# An antibody Fv against a DUF6520 family protein from Empedobacter

Target sequence: MKTNFKQIILPAVIIMMGTGAAFATNQAKQNESKLAIVPGYIYNTELKSCEEVRMCSTEGNEICTLNDLPTGQQVFDLNNPGEFNTCSTILFKP

Starting Fv, numbered sequentially along the heavy (H:) and light (L:) chains: VH: QVQLVESGGGLVQPGGSLRLSCAASGFTFRYRSMSWVRQAPGKGLEWVSAISDSGDSTYYADSVKGRFTISRDNSKNTLYLQMNSLRAEDTAVYYCARIVKFFRGRILTLVWGQGTLVTVSS VL: QSALTQPASVSGSPGQSITISCTGTSSDIGGGDSVSWYQQHPGKAPKLMIYGVSRRPSGVSNRFSGSKSGNTASLTISGLQAGDEADYYCSSYVSSEKKFVFGTGTKVEIK

In silico complex, binder last:
């Protein structure tokens, strides 16, 4: 009885609290993802260094490319702090 | 292959106006900050102006501020320099340059084309 | 905006090493690592030889090297050859003002 009533109310309360908390959590995560916009790089063979070519996101579900299409040239982050010549860390569409 | 082709130079009288164009290819122009650099005959290099990738931010050397306007059209991959109230000391070869960035924007350099000559003479 | 200071000329014999200085302030050379060097032969556009203080583009000989200490950057050309006779310009970036600045230029002569 108590368990079933709490389970029924808990799902409804969790949905209501979850909706409000998920909304606040989504806004916080969206703000955190907005703060995670970073320069994206492609290796420049003439200058022998990873050149910044656009801004990308550290989070997402689509890769960062020059033309915003999944078939475009992929844009990466630097592999290490201070790295000039290796850029293969995956970044996402901002 | 990256190319920057400047055009629109010529002879103009003091107080006149001229608009330079720079056609860009071989890179994604809309993501690149751009610049103008000039060199008077027999003299050194002088930085003139820069513009952000969107065109929202513009910067000028004190020698041209208020007389020159940098602009861009990202749909045409073209950079512009509108030069007004021209003076004899503006006589120079004008180079279109792209601003190349490394190391999270901590290292910048300029790479430019072959230039176009502007002569301001009465 | 004051130009960066370079000697007007530097000379050397074939096979020698020479060094060109480029002196600025804490706002430019001393304020960051956006130091570049350009070589210009007569009638030609300047060619990028060094960027980021010491980095060489593809096709630039390792006889060209760059460094800096405090507010002074240096370009060293080792094994001088006739083809090195040209004008050389340094540049830096003033991040507080979002502006570039060039040096006064140095003529390298082979004697």
């Amino acid at each position: 009885m108590k368990t079933n009533f709490k389970q029924i109310i808990l799902p409804a309360v969790i949905i209501m609290m979850g909706t409000g908390a998920a909304f606040a959590t989504n806004q916080a995560k969206q703000n955190e993802s907005k703060l995670a916009i970073v320069p994206g790089y492609i290796y420049n063979t003439e200058l022998k260094s990873c050149e910044e070519v656009r801004m990308c996101s550290t989070e997402g579900n689509e890769i960062c490319t020059l033309n915003d299409l999944p078939t475009g040239q992929q844009v990466f982050d630097l592999n290490n702090p201070g790295e000039f010549n290796t850029c293969s860390t995956i970044l996402f569409k901002p | 292959q990256v190319q920057l082709v400047e055009s629109g130079g010529g002879l103009v009288q003091p107080g006149g106006s001229l608009r330079l164009s720079c056609a860009a290819s071989g890179f994604t122009f809309r993501y690149r900050s751009m610049s103008w650099v000039r060199q008077a005959p027999g003299k050194g290099l002088e930085w003139v102006s820069a513009i952000s990738d969107s065109g929202d931010s513009t910067y000028y050397a004190d020698s041209v501020k208020g007389r020159f306007t940098i602009s861009r059209d990202n749909s045409k991959n073209t950079l512009y320099l509108q030069m007004n109230s021209l003076r004899a000391e503006d006589t120079a070869v004008y180079y279109c340059a792209r601003i190349v960035k490394f190391f999270r924007g901590r290292i910048l350099t300029l790479v430019w084309g072959q230039g176009t000559l502007v002569t301001v003479s009465s | 905006q004051s130009a960066l200071t370079q000697p007007a000329s530097v000379s050397g014999s074939p096979g020698q090493s020479i060094t060109i200085s480029c002196t600025g302030t804490s706002s430019d050379i001393g304020g960051g690592d956006s130091v570049s060097w350009y070589q210009q032969h007569p009638g030609k556009a300047p060619k990028l030889m060094i960027y980021g203080v010491s980095r060489r583009p593809s096709g630039v000989s390792n006889r060209f090297s760059g460094s800096k200490s405090g507010n002074t950057a240096s370009l060293t050309i080792s094994g001088l050859q006739a083809g090195d006779e040209a004008d050389y310009y340094c540049s830096s970036y003033v991040s507080s003002e979002k502006k570039f600045v060039f040096g006064t230029g140095t003529k390298v002569e082979i004697k």

All structures and binding outcomes here are computed predictions, not measurements.

## CDR-H3 and its neighbours

The first candidate combines H:Arg104 to His in CDR-H3 with L:Ser58 to Ala in CDR-L2, and interaction with the target is predicted to be disfavoured. The arginine forms a salt bridge with Asp77 and lies against Leu78 (residues without a prefix are the target's). Histidine, shorter and mostly neutral, does neither, though it hydrogen-bonds to Tyr41. Alanine keeps the serine's contacts, but the pose shifts and other links break, including the salt bridge from H:Arg98 to Glu51. I suspect the histidine, although the edits are not separated. The starting design remains the parent, the best so far.

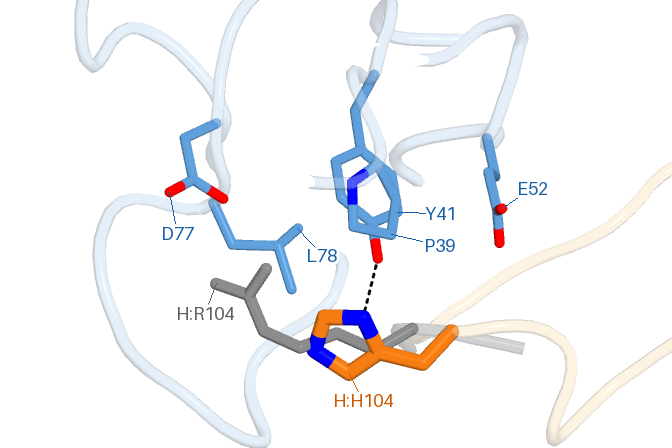
H:Arg104 to His near Tyr41, Asp77 and Leu78, with the old side chain gray, the new one orange and target residues blue. Dashes in these pictures mark polar contacts in a single prediction; the description keeps to bonds found in a majority of the models.

Introducing H:Phe102 to Leu increases predicted affinity. The phenyl ring spreads across Leu47, Ser49, Cys50, Glu51 and Phe84, whereas leucine touches only Glu51 and Phe84. H:Tyr31 picks up Val53, while the light chain loses its hydrogen bonds to Ser49. A smaller hydrophobe may let the loop settle more comfortably, but the contacts do not clearly explain the gain. This becomes the parent.

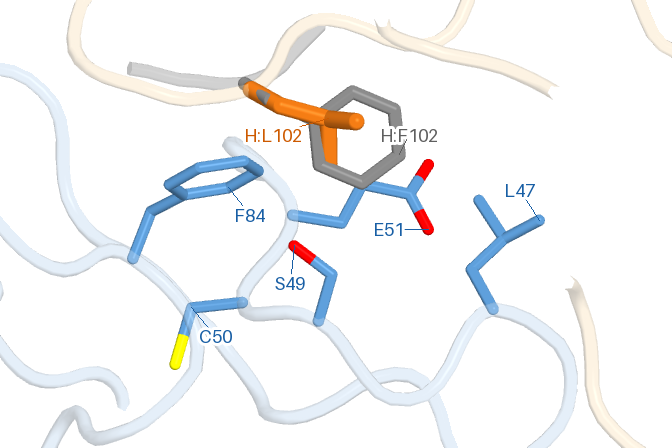
H:Phe102 to Leu beside Leu47, Ser49, Cys50, Glu51 and Phe84.

With H:Phe103 to Tyr and H:Leu108 to Ala, predicted binding goes up against the parent. Tyrosine keeps the ring against Gly82 and Phe84 and adds a hydrogen bond to the Pro81 backbone, a natural use for a hydroxyl beside a target loop. H:108 makes no lasting contact as either residue. Elsewhere, L:Tyr51 regains its bond to Ser49 and L:Ser58 finds the Thr45 backbone. Tyrosine is the more visible contributor, but the credit belongs to the pair, and both edits carry forward.

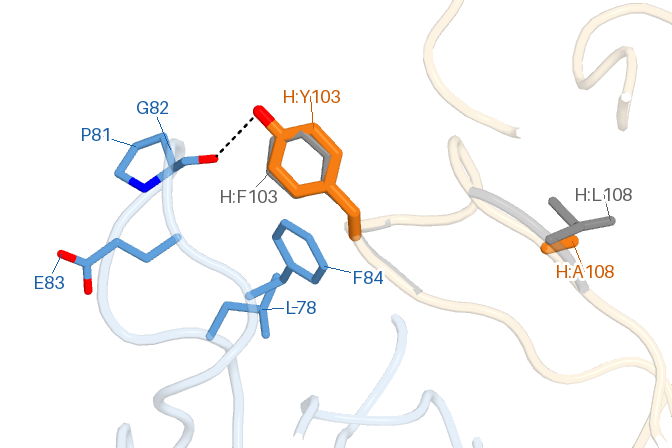
H:Phe103 to Tyr and H:Leu108 to Ala, with the target's Pro81, Gly82 and Phe84.

Modelled binding worsens with H:Arg104 to Val. The binder's backbone still hydrogen-bonds to Tyr41, but the short, uncharged side chain reaches neither Asp77 nor Leu78. Histidine lost the same contacts, and here the edit stands alone, so arginine's length and charge probably matter. The parent is kept.

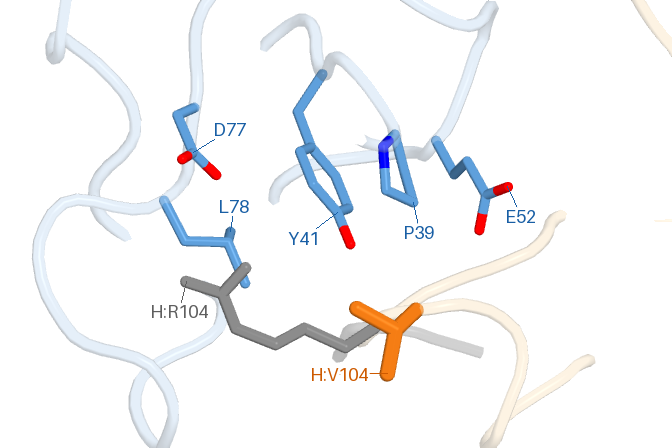
H:Arg104 to Val near Tyr41, Asp77 and Leu78.

A candidate carrying H:Arg32 to Val, H:Arg104 to Met and L:Tyr51 to Ser is predicted to bind far less avidly than the parent. It cannot be placed reliably on the target, so only the old contacts are informative. H:Arg32, in CDR-H1, pairs with Glu51, H:Arg104 pairs with Asp77, and the framework residue L:Tyr51 lies over Leu47 and Ser49. Removing positive charge opposite these carboxylates is a plausible cause, though no single edit can be blamed. All are dropped.

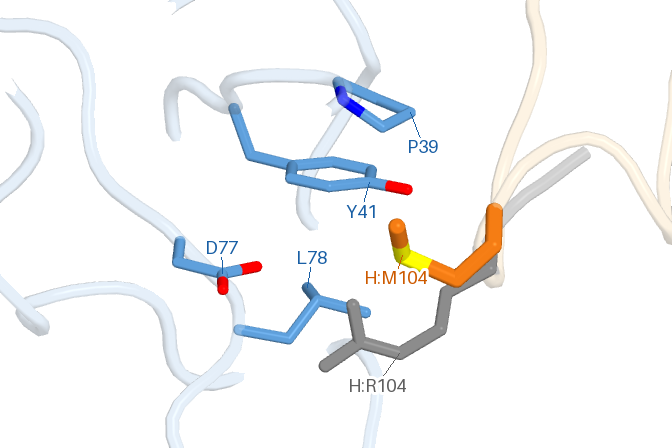
H:Arg104 to Met, laid onto the parent's pose, near Tyr41, Asp77 and Leu78.

## The light chain and the region around Phe84

Under L:Arg55 to Lys, in CDR-L2, interaction is predicted to be disfavoured. Both side chains are positive, both rest on Phe84, and H:Arg30 even gains a hydrogen bond to the Leu66 backbone. The contacts offer no explanation for the decline, and the parent stays.

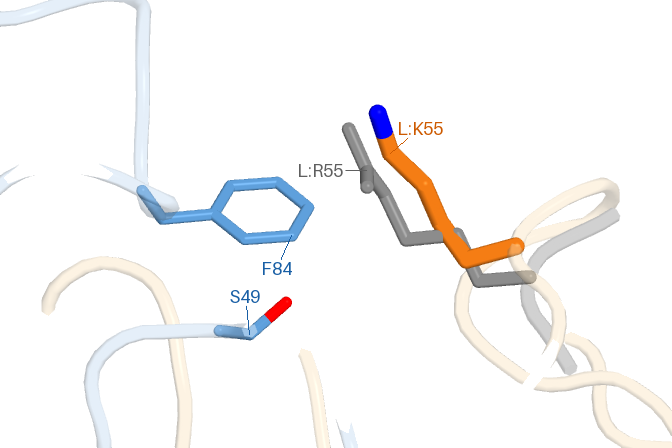
L:Arg55 to Lys beside Ser49 and Phe84.

Introducing L:Tyr51 to Leu leaves predicted affinity about unchanged. The tyrosine's packing and hydrogen bonds at Leu47 and Ser49 disappear, and leucine finds no stable replacement. The pose shifts, however, and L:Arg55 now bonds to the Lys48 backbone, which may compensate. The tyrosine looks dispensable, but the edit is not adopted.

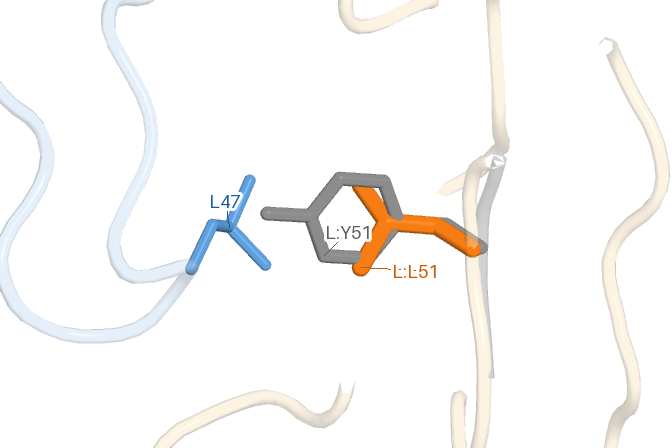
L:Tyr51 to Leu near Leu47, with the parent laid onto the new pose.

Pairing H:Tyr103 to Phe with L:Arg55 to Lys sends predicted binding down. Without the hydroxyl, H:103 loses Pro81 while keeping Gly82 and Phe84. Lysine again simply rests on Phe84, and the pose moves. Since the lysine edit was unfavourable by itself, this does not establish what the hydroxyl is worth. Neither edit is kept.

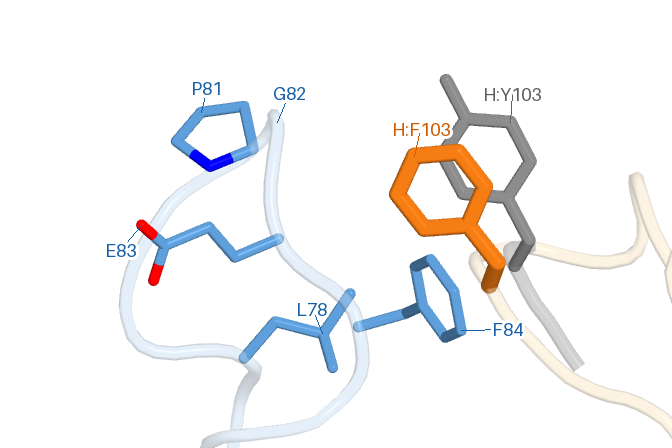
H:Tyr103 to Phe beside Pro81, Gly82 and Phe84, with the parent laid onto the new pose.

With H:Arg30 to His, L:Tyr51 to Leu and L:Arg55 to Lys together, modelled binding improves. In CDR-H1, H:Arg30 only grazes Leu66, Asn67 and Asp68, and histidine makes no persistent contact. L:Leu51 gives up the tyrosine's hydrogen bonds and just brushes the target. The striking change is at L:55: where arginine touched only Phe84, lysine also lies along Lys48 and Ser49 and hydrogen-bonds to Asn85 and the Lys48 backbone. H:Leu102 also regains contact with Phe84.

Neither light-chain edit helped alone. My reading is that removing the tyrosine ring makes room for lysine to settle, although the histidine's share is unknown. This candidate becomes the parent.

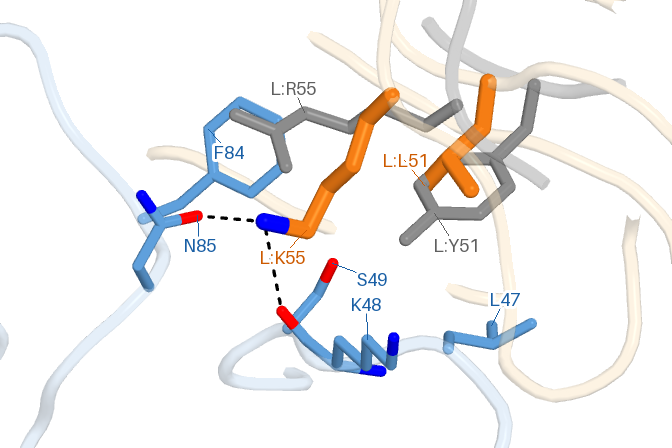
L:Arg55 to Lys and L:Tyr51 to Leu among Leu47, Lys48, Ser49, Phe84 and Asn85.

## The heavy-chain loops along the Glu51 strand and around Phe84

The candidate with H:Tyr31 to Leu, H:Arg98 to Tyr and H:Ile99 to Leu is expected to bind much less avidly than the parent. H:Tyr31 covers Val53, Arg54 and Leu66 and hydrogen-bonds to Arg54 and the Leu66 backbone, while leucine retains only packing against Arg54. At the base of CDR-H3, H:Arg98 loses its salt bridge to Glu51, with nothing in exchange. H:99 has no consistent contact before or after, and the pose shifts. The lost charge pair is a reasonable suspect, but it is not isolated. The parent stands.

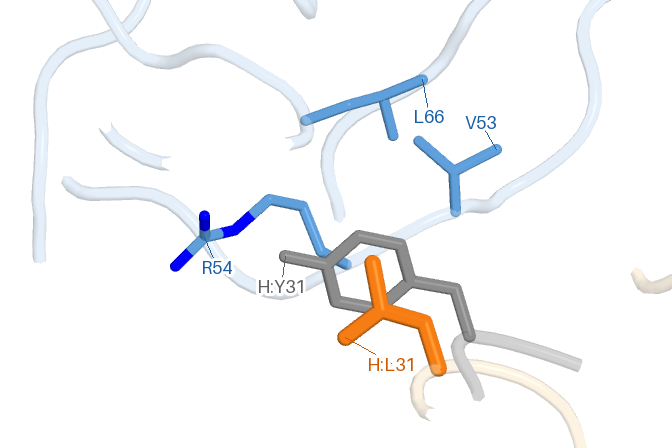
H:Tyr31 to Leu beside Val53, Arg54 and Leu66.

Under H:Ile107 to Val, the predicted interaction is essentially unaffected. Isoleucine sits against Phe84, and valine, one carbon smaller, only skims it. That bit of packing apparently contributes little, and the parent keeps isoleucine.

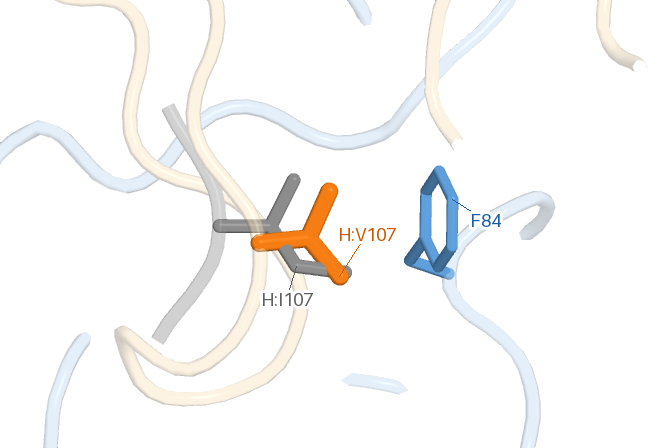
H:Ile107 to Val beside Phe84.

Introducing H:Gly105 to Leu sharply decreases predicted affinity, and the model finds no dependable binding pose. Glycine makes only glancing contact with Glu52, so lost contacts hardly account for this. More likely, CDR-H3 needs a backbone conformation that glycine allows, or there is no room for a bulky side chain. Glycine stays.

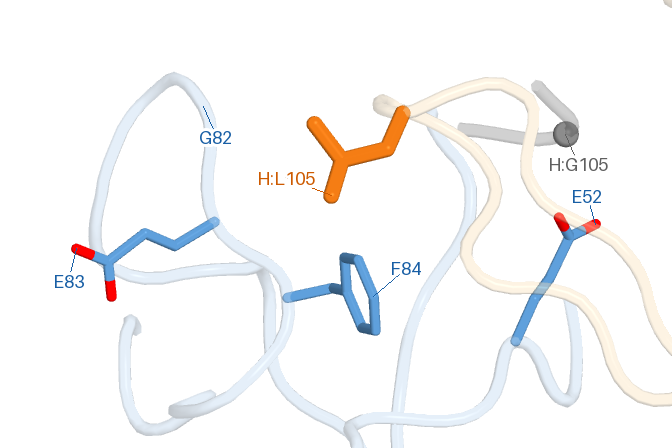
H:Gly105 to Leu, laid onto the parent's pose, near Glu52, Gly82, Glu83 and Phe84.

With H:Tyr31 to Asn, predicted binding is roughly flat. Asparagine gives up Arg54 and Leu66, but stays against Val53 and hydrogen-bonds to its backbone. The large ring is therefore not essential in the model, which hints that the drop in the H:Leu31 candidate came from its companion edits, or from leucine's inability to make a side-chain hydrogen bond. The parent is unchanged.

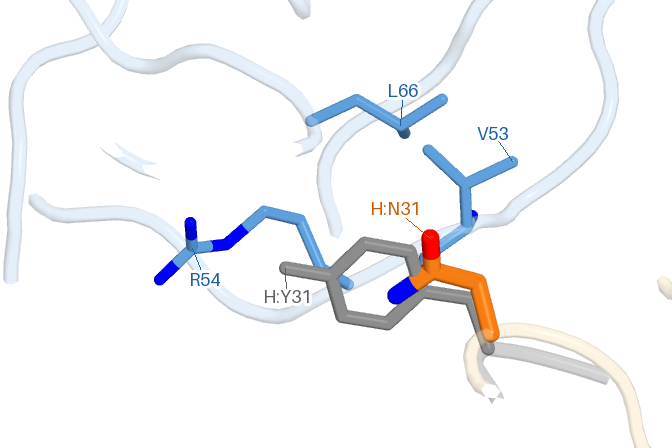
H:Tyr31 to Asn beside Val53, Arg54 and Leu66.

Modelled binding holds with H:Lys101 to Tyr. The salt bridge to Glu52 goes, but the packing and the backbone-to-backbone hydrogen bond with that residue survive. This position seems to work through its main chain more than its charge. With no gain, lysine is retained.

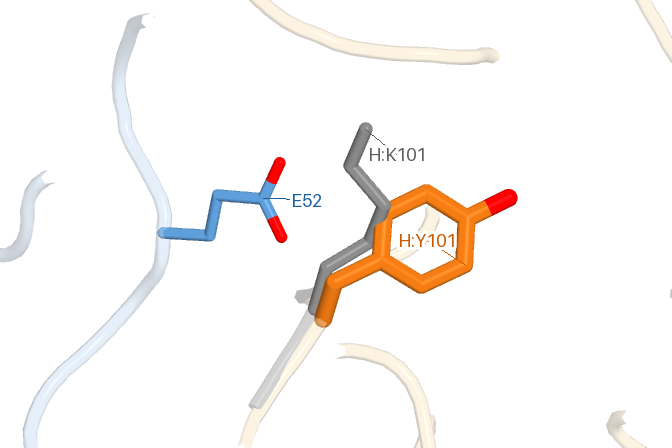
H:Lys101 to Tyr beside Glu52.

A candidate combining H:Tyr103 to Leu, H:Ala108 to Pro and L:Lys55 to Arg is predicted to bind far less avidly than the parent, and yields no trustworthy pose. In the parent, H:Tyr103 lies against Gly82, Glu83 and Phe84, L:Lys55 spans Lys48 to Asn85, and H:Ala108 makes no regular contact. Leucine removes a flat ring, proline restricts the loop's backbone, and arginine may not fit where lysine does. Any of these could contribute, and none is kept.

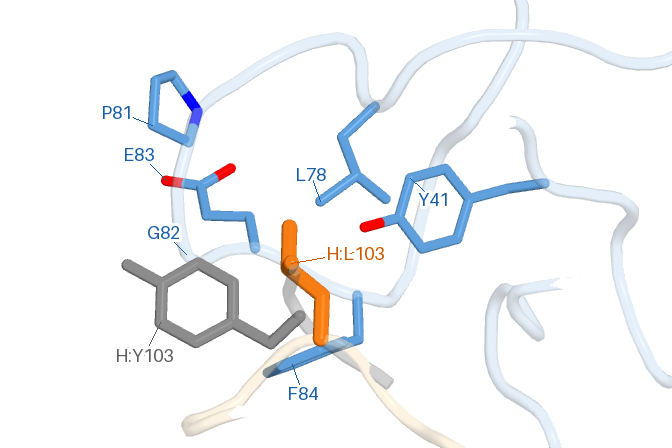
H:Tyr103 to Leu near Pro81, Gly82, Glu83 and Phe84.

## The resulting interface

The best design is the candidate that brought in H:His30, L:Leu51 and L:Lys55, on top of H:Leu102, H:Tyr103 and H:Ala108. It is predicted to bind far better than the start, with a confidently modelled interface.

Final Fv: VH: QVQLVESGGGLVQPGGSLRLSCAASGFTFHYRSMSWVRQAPGKGLEWVSAISDSGDSTYYADSVKGRFTISRDNSKNTLYLQMNSLRAEDTAVYYCARIVKLYRGRIATLVWGQGTLVTVSS VL: QSALTQPASVSGSPGQSITISCTGTSSDIGGGDSVSWYQQHPGKAPKLMILGVSKRPSGVSNRFSGSKSGNTASLTISGLQAGDEADYYCSSYVSSEKKFVFGTGTKVEIK

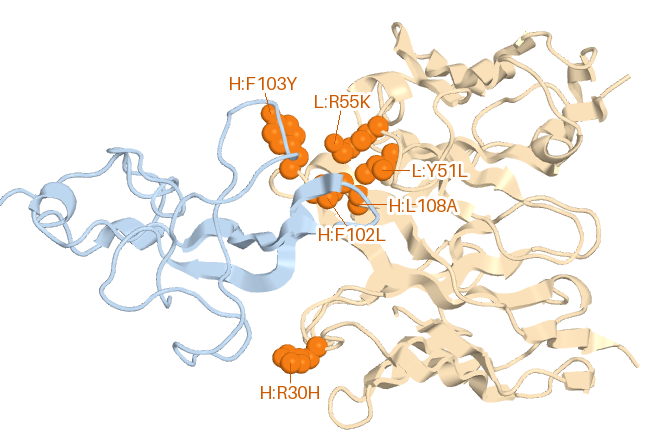
The whole final complex, with the target pale blue, the binder pale orange and side chains that differ from the start as orange spheres.

The predictions favour positive charge opposite Asp77 and Glu51. The evidence is clearest for H:Arg104, which pairs with Asp77 and lies against Leu78. H:Arg32 and H:Arg98 both meet Glu51 and look worth keeping, though each was replaced only alongside other edits.

Around Phe84, they favour moderate hydrophobes, with leucine over phenylalanine at H:102 and isoleucine or valine at H:107. An aromatic ring suits H:103, with tyrosine best supported, although its hydrogen bond to Pro81 is absent from the final model. L:Lys55 reaches Lys48 and Asn85, but is favoured only in the company of L:Leu51 and H:His30. H:Val100 and L:Pro57 cover Leu47, though neither was varied.

Backbone hydrogen bonds from H:101 to Glu52, H:104 to Tyr41 and L:58 to Glu46 complete the interface. H:101 accepts lysine or tyrosine, and H:31 accepts tyrosine or asparagine, both able to hydrogen-bond. The predictions argue against bulk at H:Gly105, against stripping the arginines that face the target's carboxylates, and against installing L:Lys55 on its own.